Mutations in a minibinder against an SLH domain-containing protein

Target, an SLH domain-containing protein from a Chloroflexota bacterium: MSRSVALGAILPPLTGTIFSPYAGITRVDMAYYMARAYAVATGSEAAISSGPPEGWEDISLLTQQQQDDVNRICGLGVTNGATSTTFSPYLDVSKEHMSLFLARLMRSTGN

Starting binder, 70 residues: SDEFNEEEREEILKEALRGLPPKERRIAVRLVRRLMKKGYSFSTALKLAMILLHLAMSAKMYDEFIEALD

Predicted starting complex, target first:
Amino acid sequence: MSRSVALGAILPPLTGTIFSPYAGITRVDMAYYMARAYAVATGSEAAISSGPPEGWEDISLLTQQQQDDVNRICGLGVTNGATSTTFSPYLDVSKEHMSLFLARLMRSTGN
Amino acid sequence: SDEFNEEEREEILKEALRGLPPKERRIAVRLVRRLMKKGYSFSTALKLAMILLHLAMSAKMYDEFIEALD
């Protein structure tokens, strides 16, 4: 019982998600999955940081969950934004940046 | 923590990885093993591996990703 529920409770099924190995991933979608990964690894959602002093210039049209996840991963130190005041939510994440962000994510989990 | 025996782990892996192509299935298994080596339980390692596989596939970084977890 709990094994199947635990597998499905916090992760969209890969079988229900279209595999698109060529599609890329935007920075805001990365934030969603990395915030979920942190919660799985640690048992708790990351705190929502305040972001830059005047807030991010370019995330106000995102959903509240998306904005929260941006601030969660920035607070973990996964990324510092595109500039000091912009996150650039719709840019794709390069291979090189994804490798760096994953390493920072894993360090933030205490492993 | 979980207490899955080897048969239970194999069954859970088979179901979780159902529908993945062979290369992606091999990557998923490697991720689970490395995460368990880092100290995660089997169930946590599997959940985390599925998220990380999604990120790796989206960034087209299969073998490089496994090496980065080393």

The site was a largely hydrophobic surface formed by the target's helical residues Y33, M34, A37, V40, M98, L102 and M106, bordered by loops bearing L11, P21, Y22 and I25. The binder met it mainly with its third helix, helped by the flanking loops and fourth helix. All structures and binding effects here, however plausible, were computed and not measured. Each mutant was compared with the parent, meaning the best design up to that point.

1. K47L replaced a lysine in the binder's third helix that rested against target V40. Given this mutation, the binder was predicted to bind far worse. Leucine still touched V40 and also reached target I10, so the contacts did not explain the loss. The lysine's length or positive charge may have mattered.

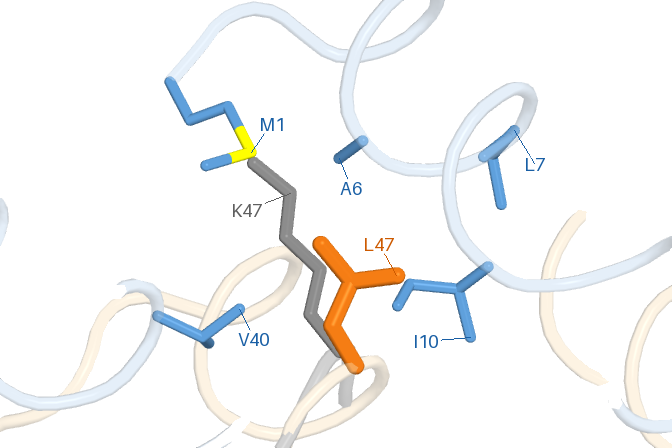
K47L near target I10 and V40, with the old side chain in gray, the new one in orange and target residues in blue. In every panel, a dashed line is a polar contact in that particular model; the text counts only contacts that most of the models share.

2. T44W, L48F and L53W enlarged three residues of the third helix. T44 had touched target V40, L48 had touched target A37, and L53 had no regular partner. Here the mutations lowered predicted binding sharply, and the mutant could not be placed reliably on the target. Three aromatic rings may have crowded the interface or the binder's own fold, but none could be blamed individually.

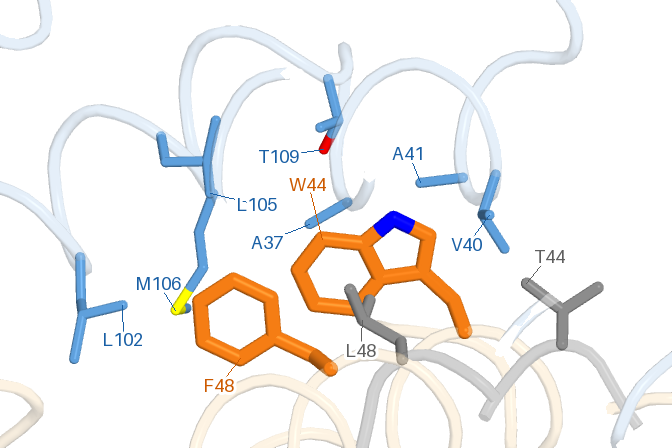
T44W and L48F near target A37, V40, A41 and M106.

3. L55P, A59G and K60H altered the end of the third helix and the next loop. L55 had lain against target Y33, M34 and M98, and A59 against M98. K60 had touched target P21 and Y22, hydrogen bonding to the latter's backbone. The combination was likely a large setback. The binder shifted: P55 met target I25, Y33 and M98 but not M34, G59 only grazed the surface, and H60 touched Y22 without the hydrogen bond. Proline and glycine both tend to destabilize helices, a plausible cause that this mutant could not isolate.

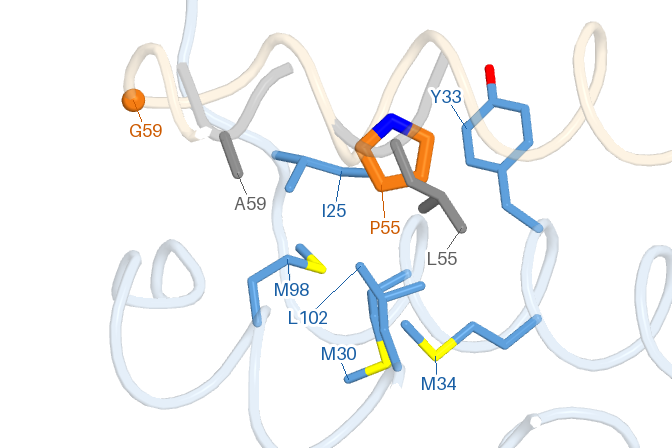
L55P and A59G near target I25, Y33, M34 and M98.

4. I51S changed a third-helix residue nestled among target L11, Y33, R36 and A37. Predicted binding went down steeply. Serine reached only A37, and the binder's T44 and A59 also lost their contacts. A small polar side chain probably left unfilled the hydrophobic space that isoleucine had occupied.

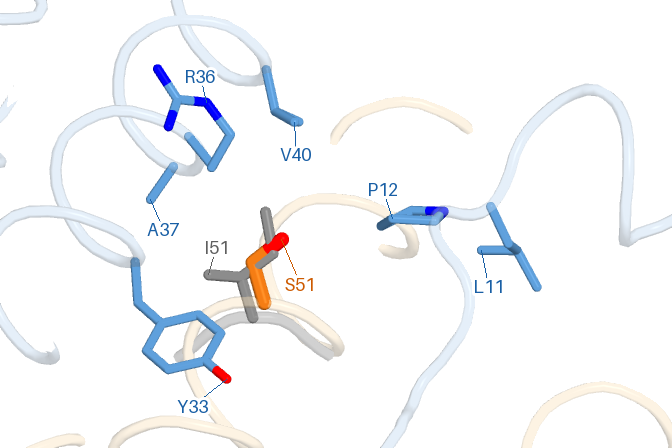
I51S near target L11, Y33, R36 and A37.

5. I51Y changed the same isoleucine, together with R18L, at a loop position with no lasting target contact, and L69I, where the fourth helix touched target M106. By prediction, this mutant bound about as avidly as the parent, which was kept. Y51 lay against target P12, Y33, R36, A37 and V40, while L18 stayed free of the target and I69 only brushed M106. Position 51 apparently had room for a larger side chain, although offsetting effects among the three mutations could not be excluded.

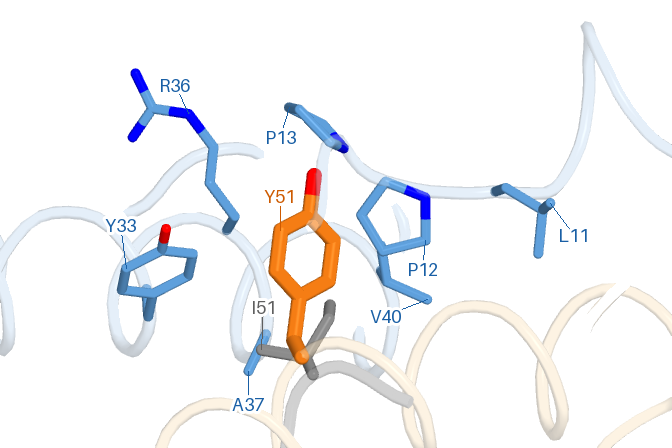
I51Y near target P12, Y33, R36, A37 and V40.

6. M61F replaced a methionine, in the loop before the fourth helix, that touched target K95, M98, S99 and L102. The mutant's affinity probably stayed level with the parent's. Phenylalanine kept all these partners except M98, while binder L52 gained target M106 and binder L55 gained target M30. This patch seemed to accept either large hydrophobic side chain, and methionine was retained.

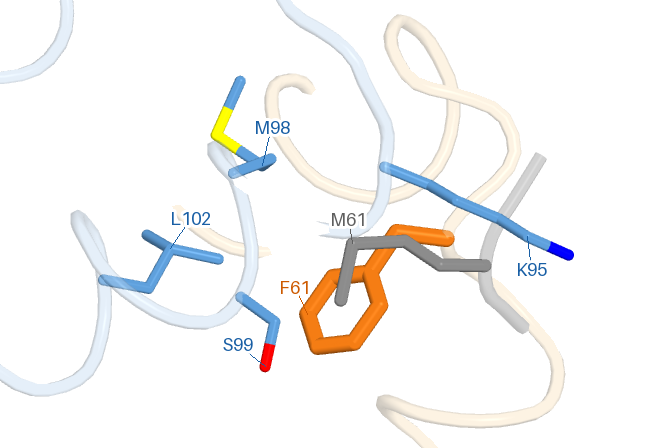
M61F near target K95, M98, S99 and L102.

7. E8D shortened an acidic residue in the first helix that had no persistent contact with the target. With this mutation the binder was expected to bind no differently. Aspartate found no partner either, as might be anticipated when the charge is conserved outside the interface.

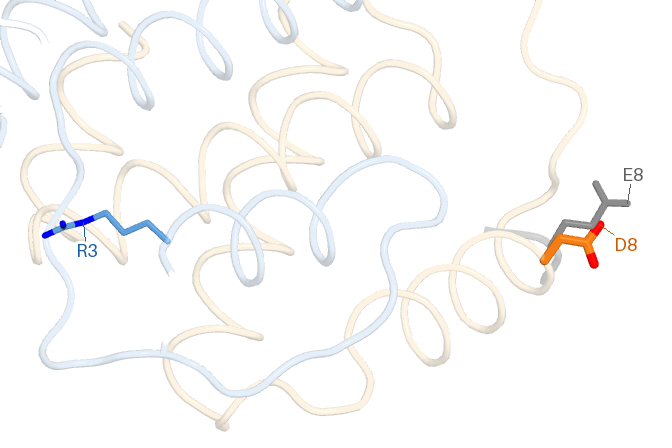
E8D with target R3.

8. K47R exchanged the lysine beside target V40 for arginine. Here the mutation kept predicted binding steady and was not adopted. Arginine touched target I10 and V40, and binder I12 picked up target L7. Leucine had reached the same two residues in mutant 1 and fared much worse, suggesting that a long, positively charged side chain suited position 47, although no salt bridge appeared.

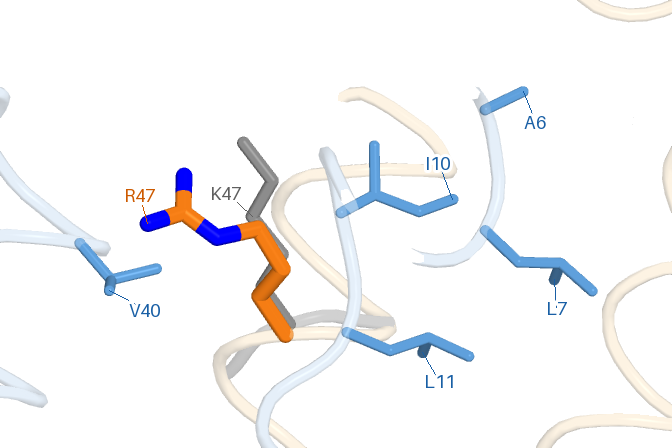
K47R near target L7, I10 and V40.

9. K47H, H54I and Y62M were made together. K47 had touched target V40. H54, in the third helix, had lain against target L14 and Y33 and hydrogen bonded to Y33, whereas Y62, in the fourth, had no consistent partner. The set was likely a severe setback, and no dependable binding arrangement emerged. Histidine is shorter than lysine and mostly uncharged, so K47H was a reasonable suspect, but the other two mutations could also have contributed.

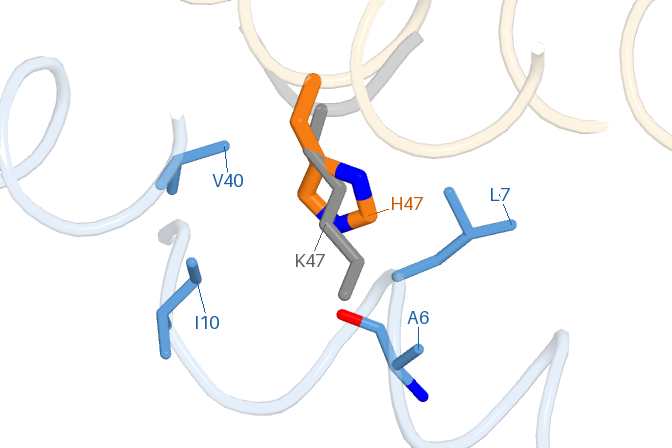
K47H, laid onto the parent's pose, near target I10 and V40.

10. H54G removed the side chain that touched target L14 and hydrogen bonded to target Y33. Computed binding dropped a long way. Glycine made no lasting contact and the binder moved, with L55 losing target M34 and M98, and Y40 losing its hydrogen bond to target N111. Position 54 probably needed some bulk to seat the helix, and glycine's flexibility may have added to the damage.

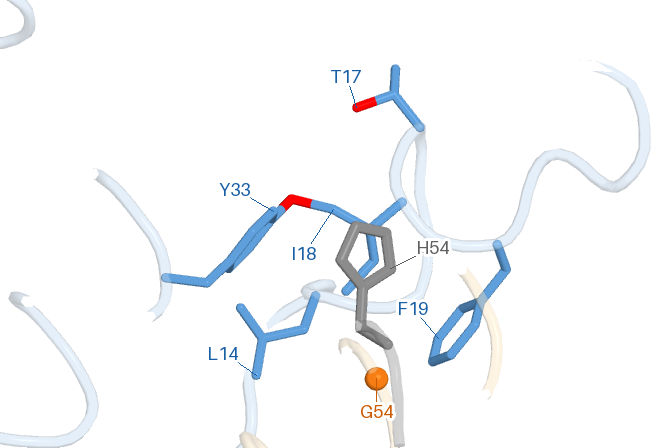
H54G near target L14, F19 and Y33.

11. Y40S changed a tyrosine, in the loop before the third helix, that touched target A41 and N111 and hydrogen bonded to N111. According to the prediction, this mutant bound less avidly than the parent. Serine engaged neither residue, and new contacts from binder M50 to target P12 and binder H54 to target F19 did not compensate. Serine kept a hydroxyl group but presumably lacked the ring's reach and packing surface.

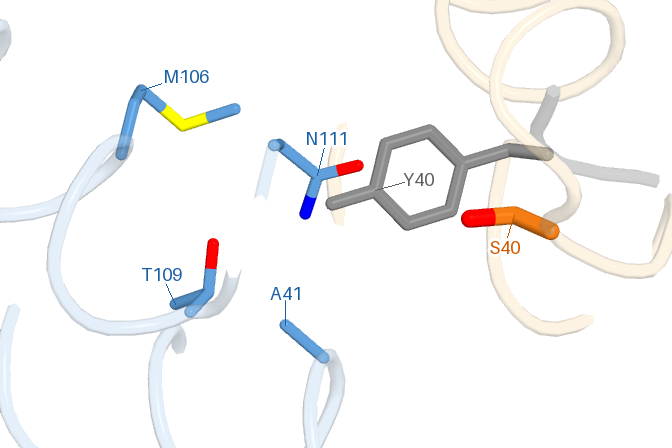
Y40S near target A41 and N111.

12. M57V replaced a methionine late in the third helix that only skimmed target P21. The mutant's affinity probably rose above the parent's, and it became the new parent. Valine itself made no regular contact, while binder L55 gained target M30 and binder K60 lost its packing against target Y22. These changes offered no clear explanation, though a shorter side chain may have let the helix settle more comfortably.

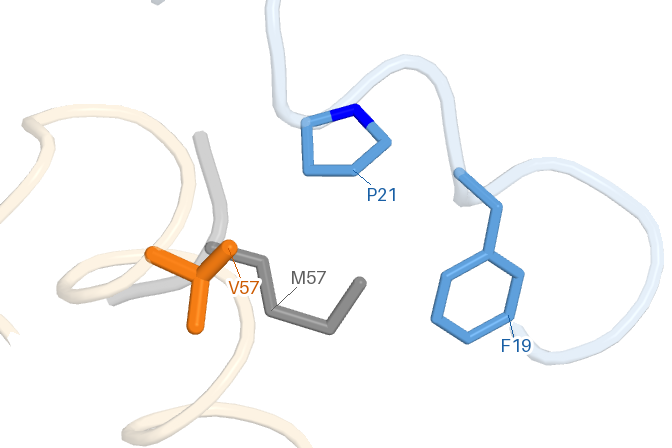
M57V near target F19 and P21.

13. L48F, S58T and K60E were introduced into this new parent, in which L48 touched target A37 and A41, S58 touched target I25, and K60 lay loosely by target Y22, G24 and K95. Given these mutations, the binder was predicted to bind worse. F48 added target M106 and E60 formed a backbone hydrogen bond to K95, but T58 hardly met I25, and binder L55 lost target M30 and M98. The looser packing around positions 55 and 58 may have outweighed the gains, although no single mutation could be held responsible.

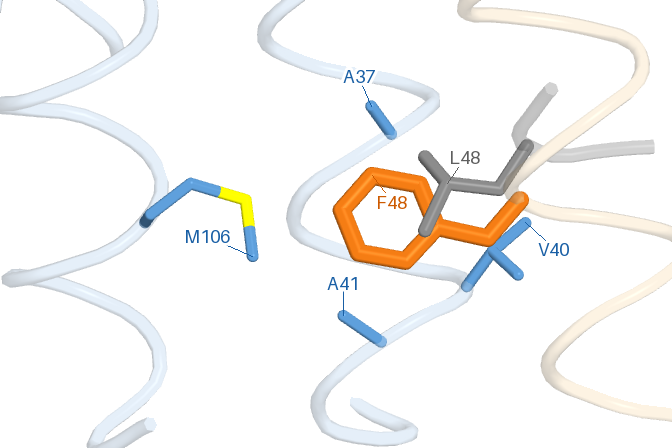
L48F near target A37, A41 and M106.

14. K60G removed the loop lysine that lightly touched target Y22, G24 and K95. Here the mutation left predicted binding about the same, and the parent stood. Glycine remained marginally in touch with Y22 and K95. Binder S58 gained a backbone hydrogen bond with G24 and binder Y40 a hydrogen bond to target T109, while binder K38 lost one to target N111. The side chain at position 60 seemed to contribute little in this parent.

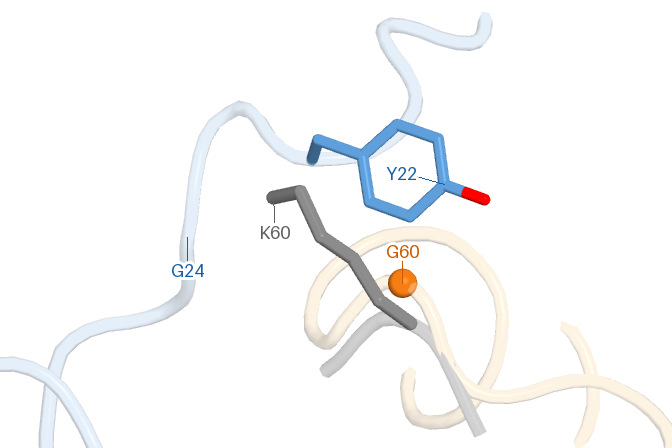
K60G near target Y22 and G24.

15. K47R and L48F were combined with A68L in the fourth helix. In the parent, K47 only grazed target A9, L11, P12 and V40, L48 touched target A37 and A41, and A68 lay just within reach of target S99 and A103. The combination was likely a wash and was not kept. R47 touched target I10 and V40 and hydrogen bonded to the I10 backbone, F48 again reached target M106, and L68 rested on S99, but binder K38 lost its bond to target N111. Phenylalanine thus appeared tolerable at position 48, and added contacts did not guarantee a predicted gain.

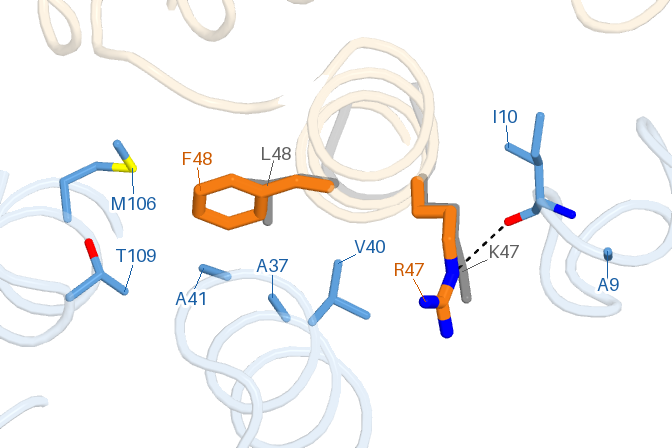
L48F and K47R near target I10, A37, V40 and M106.

16. L20H, H54I and A59V were also made in the M57V parent. L20, in a loop, had no stable target contact, H54 touched target I18 and Y33, and A59 touched target M98. Predicted binding went up, and this mutant became the parent. I54 lay against target F19 and Y33, V59 touched target K95 as well as M98, and binder K60 gained a backbone hydrogen bond to K95. H20 made no contact, and binder L55 lost target M30. Better hydrophobic packing at 54 and 59 was a plausible reason, though the credit could not be divided. H54I had also been in mutant 9, so its merit probably depended on the accompanying residues.

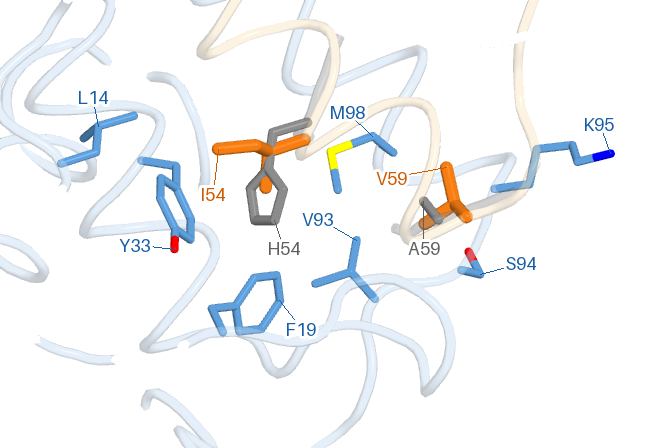
H54I and A59V near target F19, Y33, K95 and M98.

17. K47R was made in this parent, whose K47 lay against target I10, L11, P12 and V40. The mutant was expected to bind about as avidly as the parent, so lysine stayed. Arginine touched only I10 and V40, again suggesting that the two long basic residues were roughly interchangeable here.

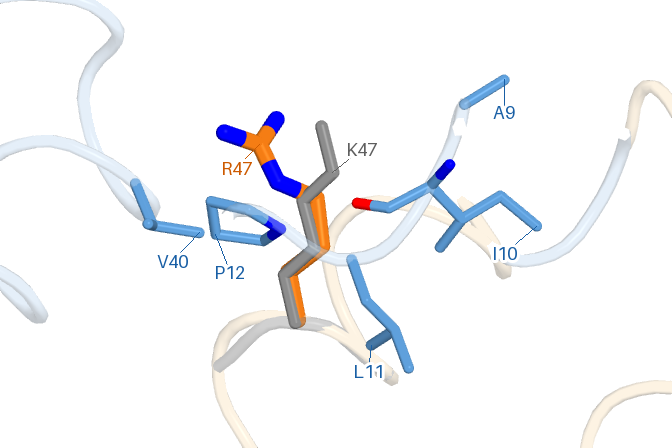
K47R near target I10, L11, P12 and V40.

The best design was mutant 16, which carried L20H, H54I, M57V and A59V. It was predicted to bind far better than the starting binder, with a confidently modelled interface.

Final binder: SDEFNEEEREEILKEALRGHPPKERRIAVRLVRRLMKKGYSFSTALKLAMILLILAVSVKMYDEFIEALD

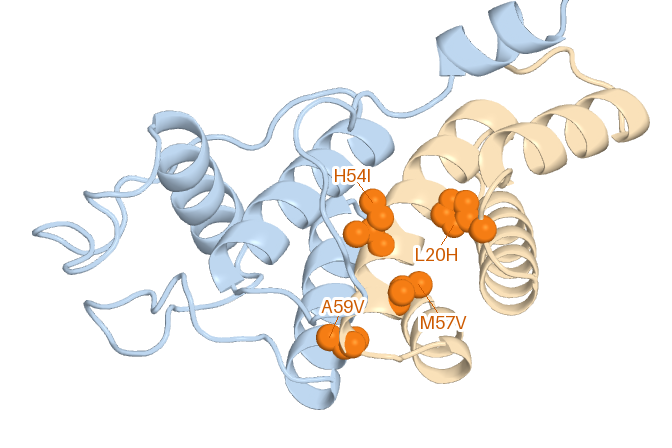
The whole final complex, with the target in pale blue, the binder in pale orange and side chains that differ from the start as orange spheres.

The predictions favored an intact third helix presenting hydrophobic side chains to the surface around target Y33, A37 and M98. Binder position 51 needed bulk, with isoleucine retained and tyrosine apparently tolerated. Position 54 also needed a substantial side chain, but the histidine's hydrogen bond was dispensable: the best design placed isoleucine against target F19 and Y33. L55 covered target Y33, M34 and M98, and V59 extended the packing to target K95. Valine was preferred to methionine at 57, and in the final model it touched target P21 and Y22. Toward the edges, the predictions favored tyrosine over serine at binder position 40 and lysine or arginine at 47, and accepted methionine or phenylalanine at 61. They argued against leucine at 47, serine at 51 and glycine at 54 and, less specifically, against combining proline and glycine within the third helix or loading it with several large aromatic residues at once.